# Fitting an antibody to a Pseudomonas antitoxin domain

This site asks a binder to cover nonpolar helical side chains while accommodating the backbone groups, lysine and arginines around them. Burying a greasy surface is usually favorable, but a polar group that loses its water needs a new partner. The target is a Pseudomonas antitoxin Xre/MbcA/ParS toxin-binding domain-containing protein, and the binder is an antibody Fv.

Target sequence: MQDSRALVLCFRVPFGCWSTDYRRYLLSREQILGFAKRVLGTRMLAESWLIRPAPALGGREPCSLISTHSGRALVENLLMRIEYGVYT

Starting Fv: VH: QVQLVQSGAEVKKPGSSVKVSCKASGGSFSTSIIHWVRQAPGQGLEWMGIIFILLGSAYYNQRFKGRVTITADESTSTAYMELSSLRSEDTAVYYCARQMNRGDSTLGMAVWGQGTLVTVSS VL: DIVMTQTPLSLSVTPGQPASISCRSSQSLVDKDGDNALHWYLQKPGQSPQLLIYEVSNRFSGVPDRFSGSGSGTDFTLKISRVEAEDVGVYYCMQRVQPPLTFGQGTKLEIK

None of these binders has been made or assayed, so all structures and binding effects are predictions.

Binder residues carry H: or L: for the heavy or light chain, and target residues have no prefix. Numbering is sequential along each chain and follows no antibody scheme. Each candidate is built from, and compared with, the best design so far, called the reference.

At the start, CDR-H2 covers L40, L45, W49, L78 and I82, CDR-H3 hydrogen-bonds to the target backbone, and CDR-L1 aspartates pair with K37.

## 1. H:F52Y

The H:F52Y candidate is predicted to bind more strongly than the starting design. Phenylalanine rests against L40 and L45. Tyrosine keeps those contacts and adds a hydrogen bond to the L40 backbone, so its hydroxyl probably satisfies a polar group beside the nonpolar patch. This candidate becomes the reference.

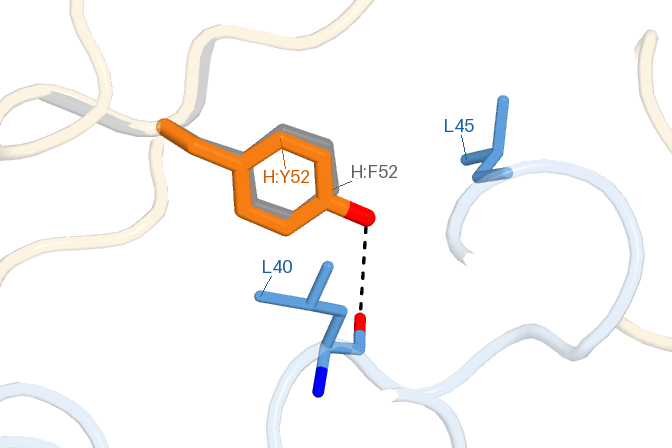
H:F52Y beside L40 and L45, with the old side chain gray, the new one orange and target residues blue. These views use one predicted model apiece and draw its polar contacts as dashes; the text counts only contacts that most of the models share.

## 2. H:S57G

In CDR-H2, H:S57G greatly weakens predicted binding. Serine only grazes W49 and P55, and the glycine variant cannot be placed reliably on the target. Glycine may loosen the loop, but there are no dependable contacts to check this against. Serine stays.

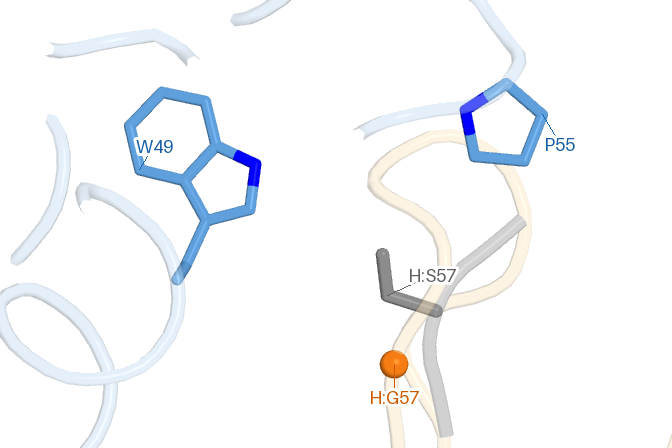
H:S57G with target residues W49 and P55.

## 3. H:Y52Q

H:Y52Q is expected to weaken binding sharply. Tyrosine touches L40 and L45 and bonds to the L40 backbone, while the glutamine variant yields no trustworthy arrangement. Glutamine can also form hydrogen bonds, which suggests that polarity is insufficient without the ring. Tyrosine stays.

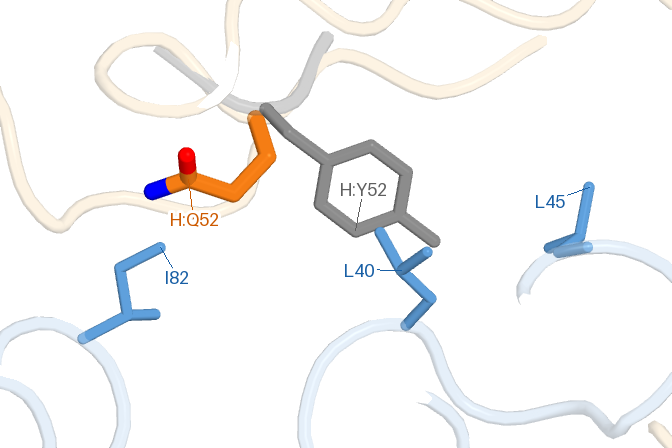
H:Y52Q among L40, L45 and I82.

## 4. H:T31D and H:N101F

With H:T31D and H:N101F together, computed binding is worse than that of the reference. H:D31 gains a salt bridge to R81 and trades threonine's I82 contact for G85. H:F101 lies against V39 and V86 but gives up asparagine's hydrogen bonds to the R38, V39 and V86 backbone. H:R98 and H:Q99 lose their bonds to the target backbone too.

These losses may outweigh the new charge pair, although neither mutation is assessed alone. Both are dropped.

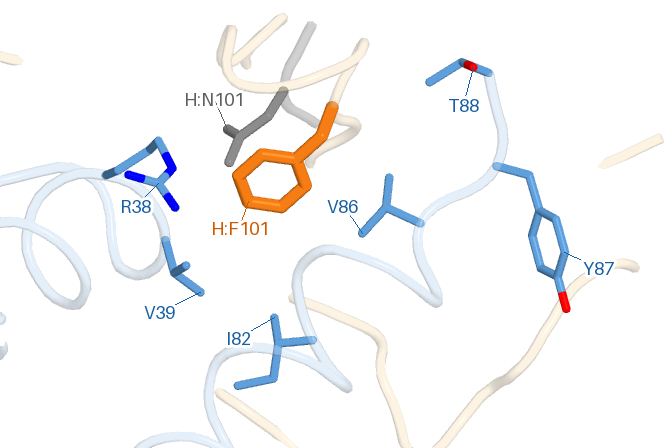
H:N101F with R38, V39, I82, V86, Y87 and T88.

## 5. H:R102L

For the H:R102L variant, the modelled interface binds far worse. Arginine merely brushes Y87, and leucine merely brushes E83. Elsewhere, H:R98 and H:Q99 lose their hydrogen bonds to G85 and L40, and H:I33 leaves V86, so the cost may come from a shift of CDR-H3. The reference stands.

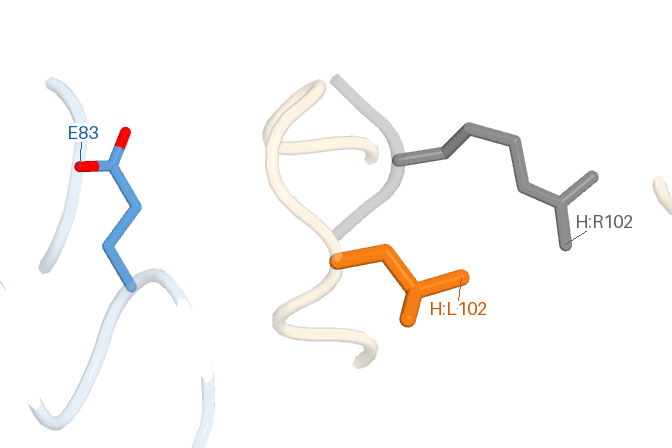
H:R102L near E83, with the earlier binder superimposed on the new pose.

## 6. L:D33Y

L:D33Y leaves predicted binding about level with the reference. Aspartate's salt bridge to K37 gives way to tyrosine contacts with G34 and R43. Meanwhile L:K32 pairs with E30, and H:T106 leaves G41. The gains and losses seem to cancel, and the mutation is not adopted.

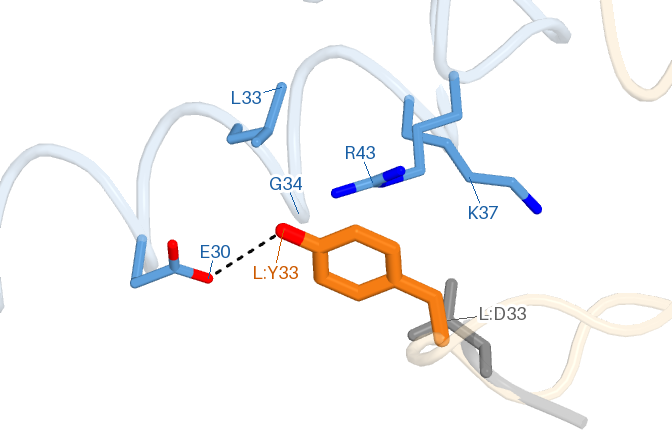
L:D33Y with E30, L33, G34, K37 and R43 of the target.

## 7. H:M100L

The H:M100L candidate is computed to bind more strongly than the reference. Methionine sits against T88, whereas leucine only skims V86, so the contacts do not explain the gain. Leucine's lower flexibility may help settle the loop. The mutation is carried forward.

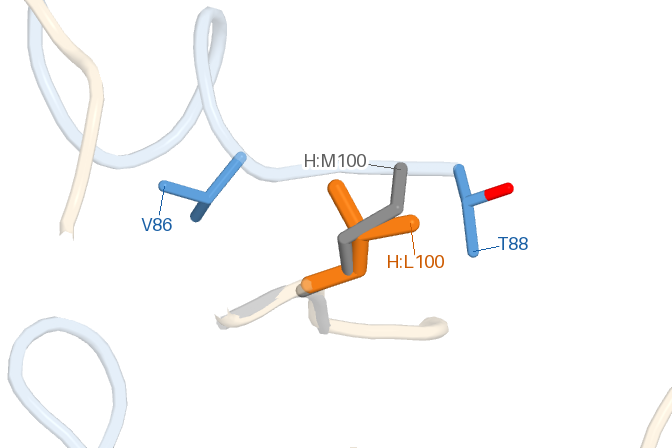
H:M100L beside V86 and T88.

## 8. H:L107Q

In CDR-H3, H:L107Q severely weakens modelled binding. Leucine has only marginal contact with T88, and glutamine finds no lasting partner. However, H:Q99 loses its hydrogen bond to L40, and H:N101 loses those to R38 and V86. Leucine plausibly supports the loop shape that these bonds require, and it is retained.

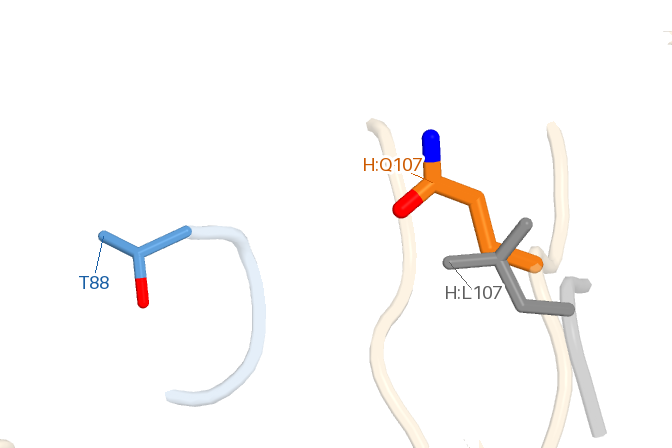
H:L107Q with target residue T88.

## 9. H:L55F

H:L55F improves predicted binding. Leucine touches L40, W49, L78 and I82. Phenylalanine lets go of L40 but keeps the others, reaches A54, L57 and L79, and preserves the main-chain hydrogen bond with A56. The H:A58 backbone also gains a bond to R52, although H:Y52 leaves L45 and L:P99 leaves M44.

The larger ring appears to fill this hydrophobic hollow more completely. This candidate is the new reference.

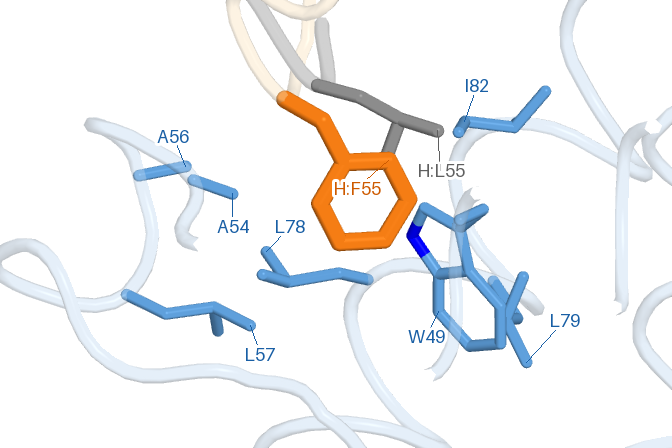
H:L55F among W49, A54, A56, L57, L78, L79 and I82.

## 10. H:N101W

After H:N101W, expected binding is roughly on par with that of the reference. Like asparagine, tryptophan bonds to the R38 and V39 backbone, which the phenylalanine side chain of candidate 4 cannot do. It adds packing against V39, I82 and E83, but the main-chain bonds with V86 and T88 disappear. The extra burial may only repay that loss. Asparagine stays.

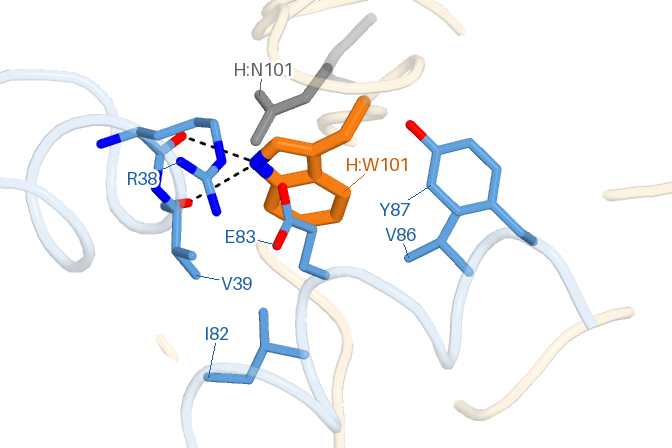
H:N101W with R38, V39, I82, E83, V86 and Y87.

## 11. H:L100V

The H:L100V variant is predicted to bind much worse. In the current reference, leucine rests on V86. Valine makes no persistent target contact, while H:T106 leaves G41 and L:R96 loses its bond to T42. Shorter and branched nearer the backbone, valine may lack the reach of leucine and methionine, or may distort the loop. Leucine is kept.

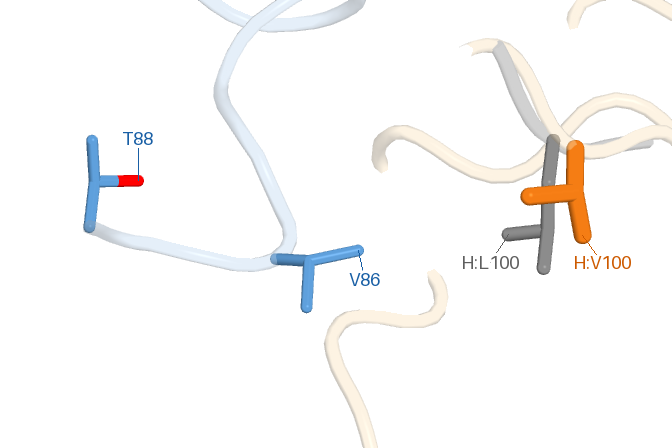
H:L100V beside V86 and T88.

## 12. H:S57I and L:R96H

H:S57I with L:R96H moves computed binding up from the reference. Where serine hardly reaches A54, isoleucine lies against W49, R52 and A54. Histidine gives up arginine's hydrogen bonds to G41 and T42 and touches them only lightly. Among other shifts, L:P99 regains M44 and H:Q99 loses its bond to L40.

Added nonpolar packing is a plausible source of the gain, but the effects of the mutations cannot be separated. Both are carried forward.

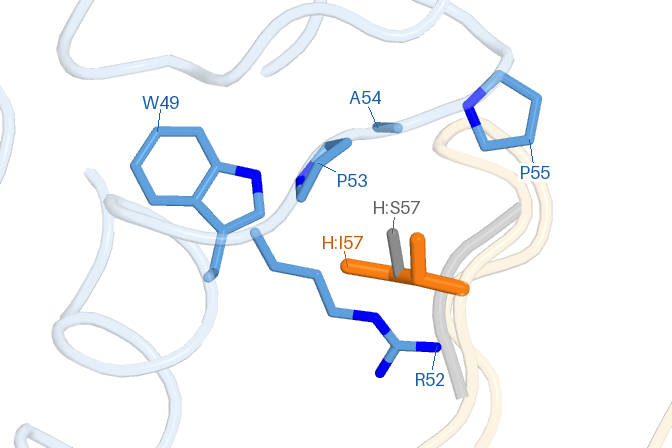
H:S57I with W49, R52, P53, A54 and P55.

## 13. H:Y52W

The H:Y52W candidate is expected to bind more weakly than the reference. Tryptophan keeps tyrosine's contact and hydrogen bond with L40 and also reaches L45 and W49. Yet H:F55 loses its bond with A56, and H:Y59 loses its W49 bond and R52 contact. The bulkier ring probably displaces its neighbors, and it is not adopted.

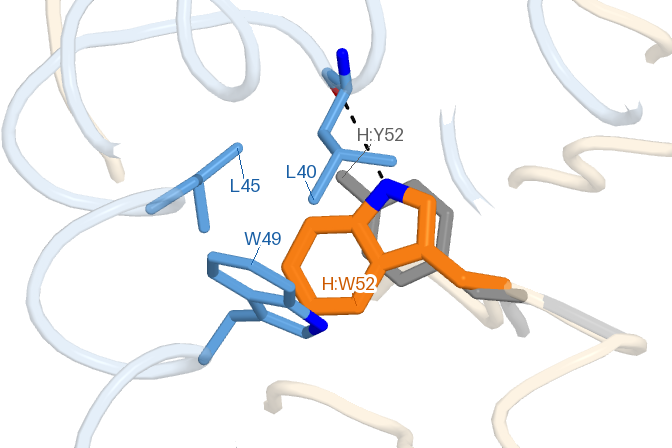
H:Y52W among L40, L45 and W49.

## 14. H:Y52T

At the same CDR-H2 position, H:Y52T greatly weakens predicted binding. Threonine scarcely reaches L40 and lacks tyrosine's bond to its backbone. The H:F55 bond with A56 and the H:Y59 contact with R52 also vanish. A hydroxyl apparently needs the ring to carry it far enough. Tyrosine remains.

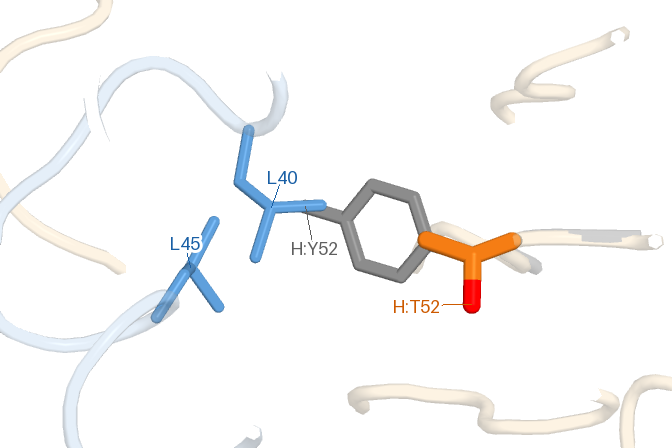
H:Y52T beside L40 and L45.

## 15. H:F55L and H:N101H

With H:F55L and H:N101H, modelled binding is far worse than that of the reference. Leucine regains L40 but loses A54, L57, L79 and the bond with A56. Histidine preserves asparagine's hydrogen bonds, although H:L100 and H:L107 both leave T88.

Candidate 9 makes the loss of phenylalanine a likely contributor, but histidine may share the cost. Neither mutation is kept.

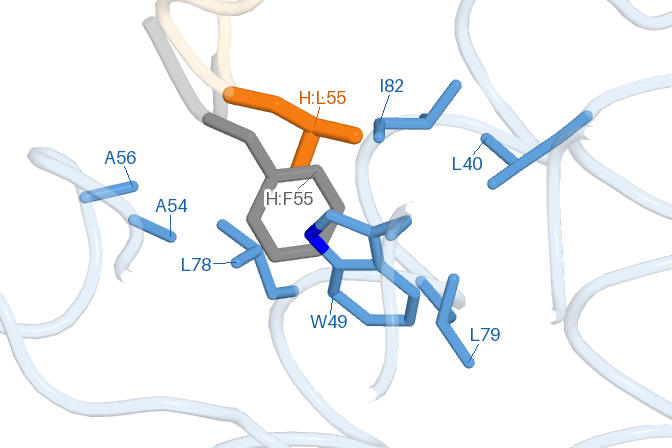
H:F55L with L40, W49, A54, A56, L78, L79 and I82.

## 16. H:G56Y

For the H:G56Y variant, the interface is predicted to bind worse. Tyrosine settles against P55, which glycine only grazes, but neighboring H:F55 loses its main-chain bond with A56. Glycine may permit a turn that a larger residue strains. The reference is unchanged.

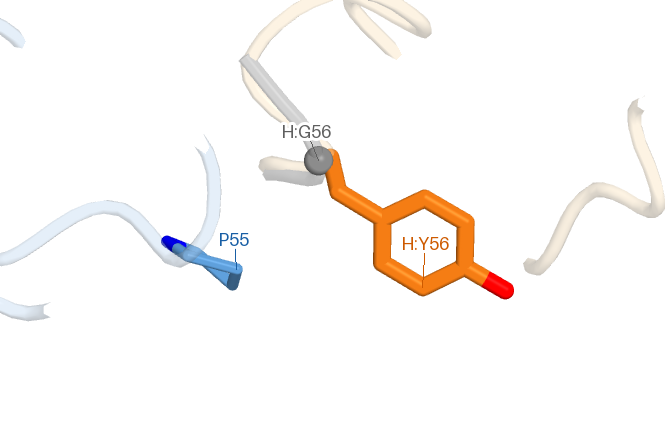
H:G56Y beside P55.

## The resulting design

Candidate 12 is the best overall, with a confidently modelled interface and far better predicted binding than the start. It carries H:F52Y, H:L55F, H:S57I, H:M100L and L:R96H.

Final Fv: VH: QVQLVQSGAEVKKPGSSVKVSCKASGGSFSTSIIHWVRQAPGQGLEWMGIIYILFGIAYYNQRFKGRVTITADESTSTAYMELSSLRSEDTAVYYCARQLNRGDSTLGMAVWGQGTLVTVSS VL: DIVMTQTPLSLSVTPGQPASISCRSSQSLVDKDGDNALHWYLQKPGQSPQLLIYEVSNRFSGVPDRFSGSGSGTDFTLKISRVEAEDVGVYYCMQHVQPPLTFGQGTKLEIK

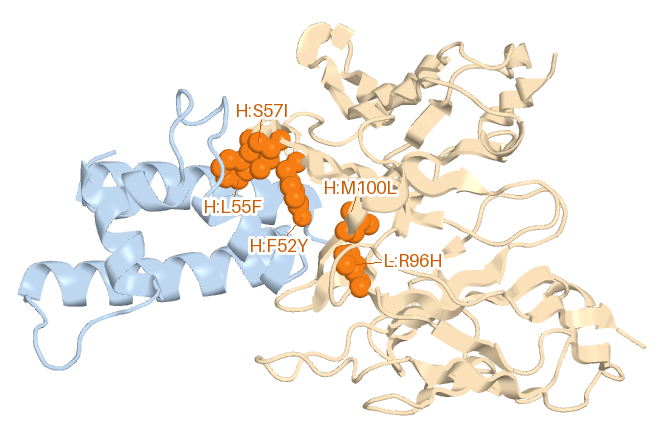
The final complex, with the target pale blue, the binder pale orange and side chains that differ from the start as orange spheres.

## What this target wants from a binder

The predictions favor a hydrophobic CDR-H2 with well-matched side chains: phenylalanine at H:55 for the hollow around W49, L78 and I82, and tyrosine at H:52 to combine packing with a bond to the L40 backbone. Glycine is preferred over tyrosine at H:56. Isoleucine at H:57 extends the packing, though it is supported only in combination with L:R96H.

In CDR-H3, they favor leucine at H:100 and H:107 and arginine at H:102, even where direct contact is light. H:101 appears to suit a hydrogen-bond donor facing the R38 and V39 backbone, with asparagine and tryptophan about equal. CDR-L1 aspartates complement K37, although L:33 tolerates tyrosine.

The models argue against removing or enlarging the ring at H:52, glycine at H:57 and valine at H:100. They also caution against added bulk that gains a local contact at the expense of neighboring backbone hydrogen bonds.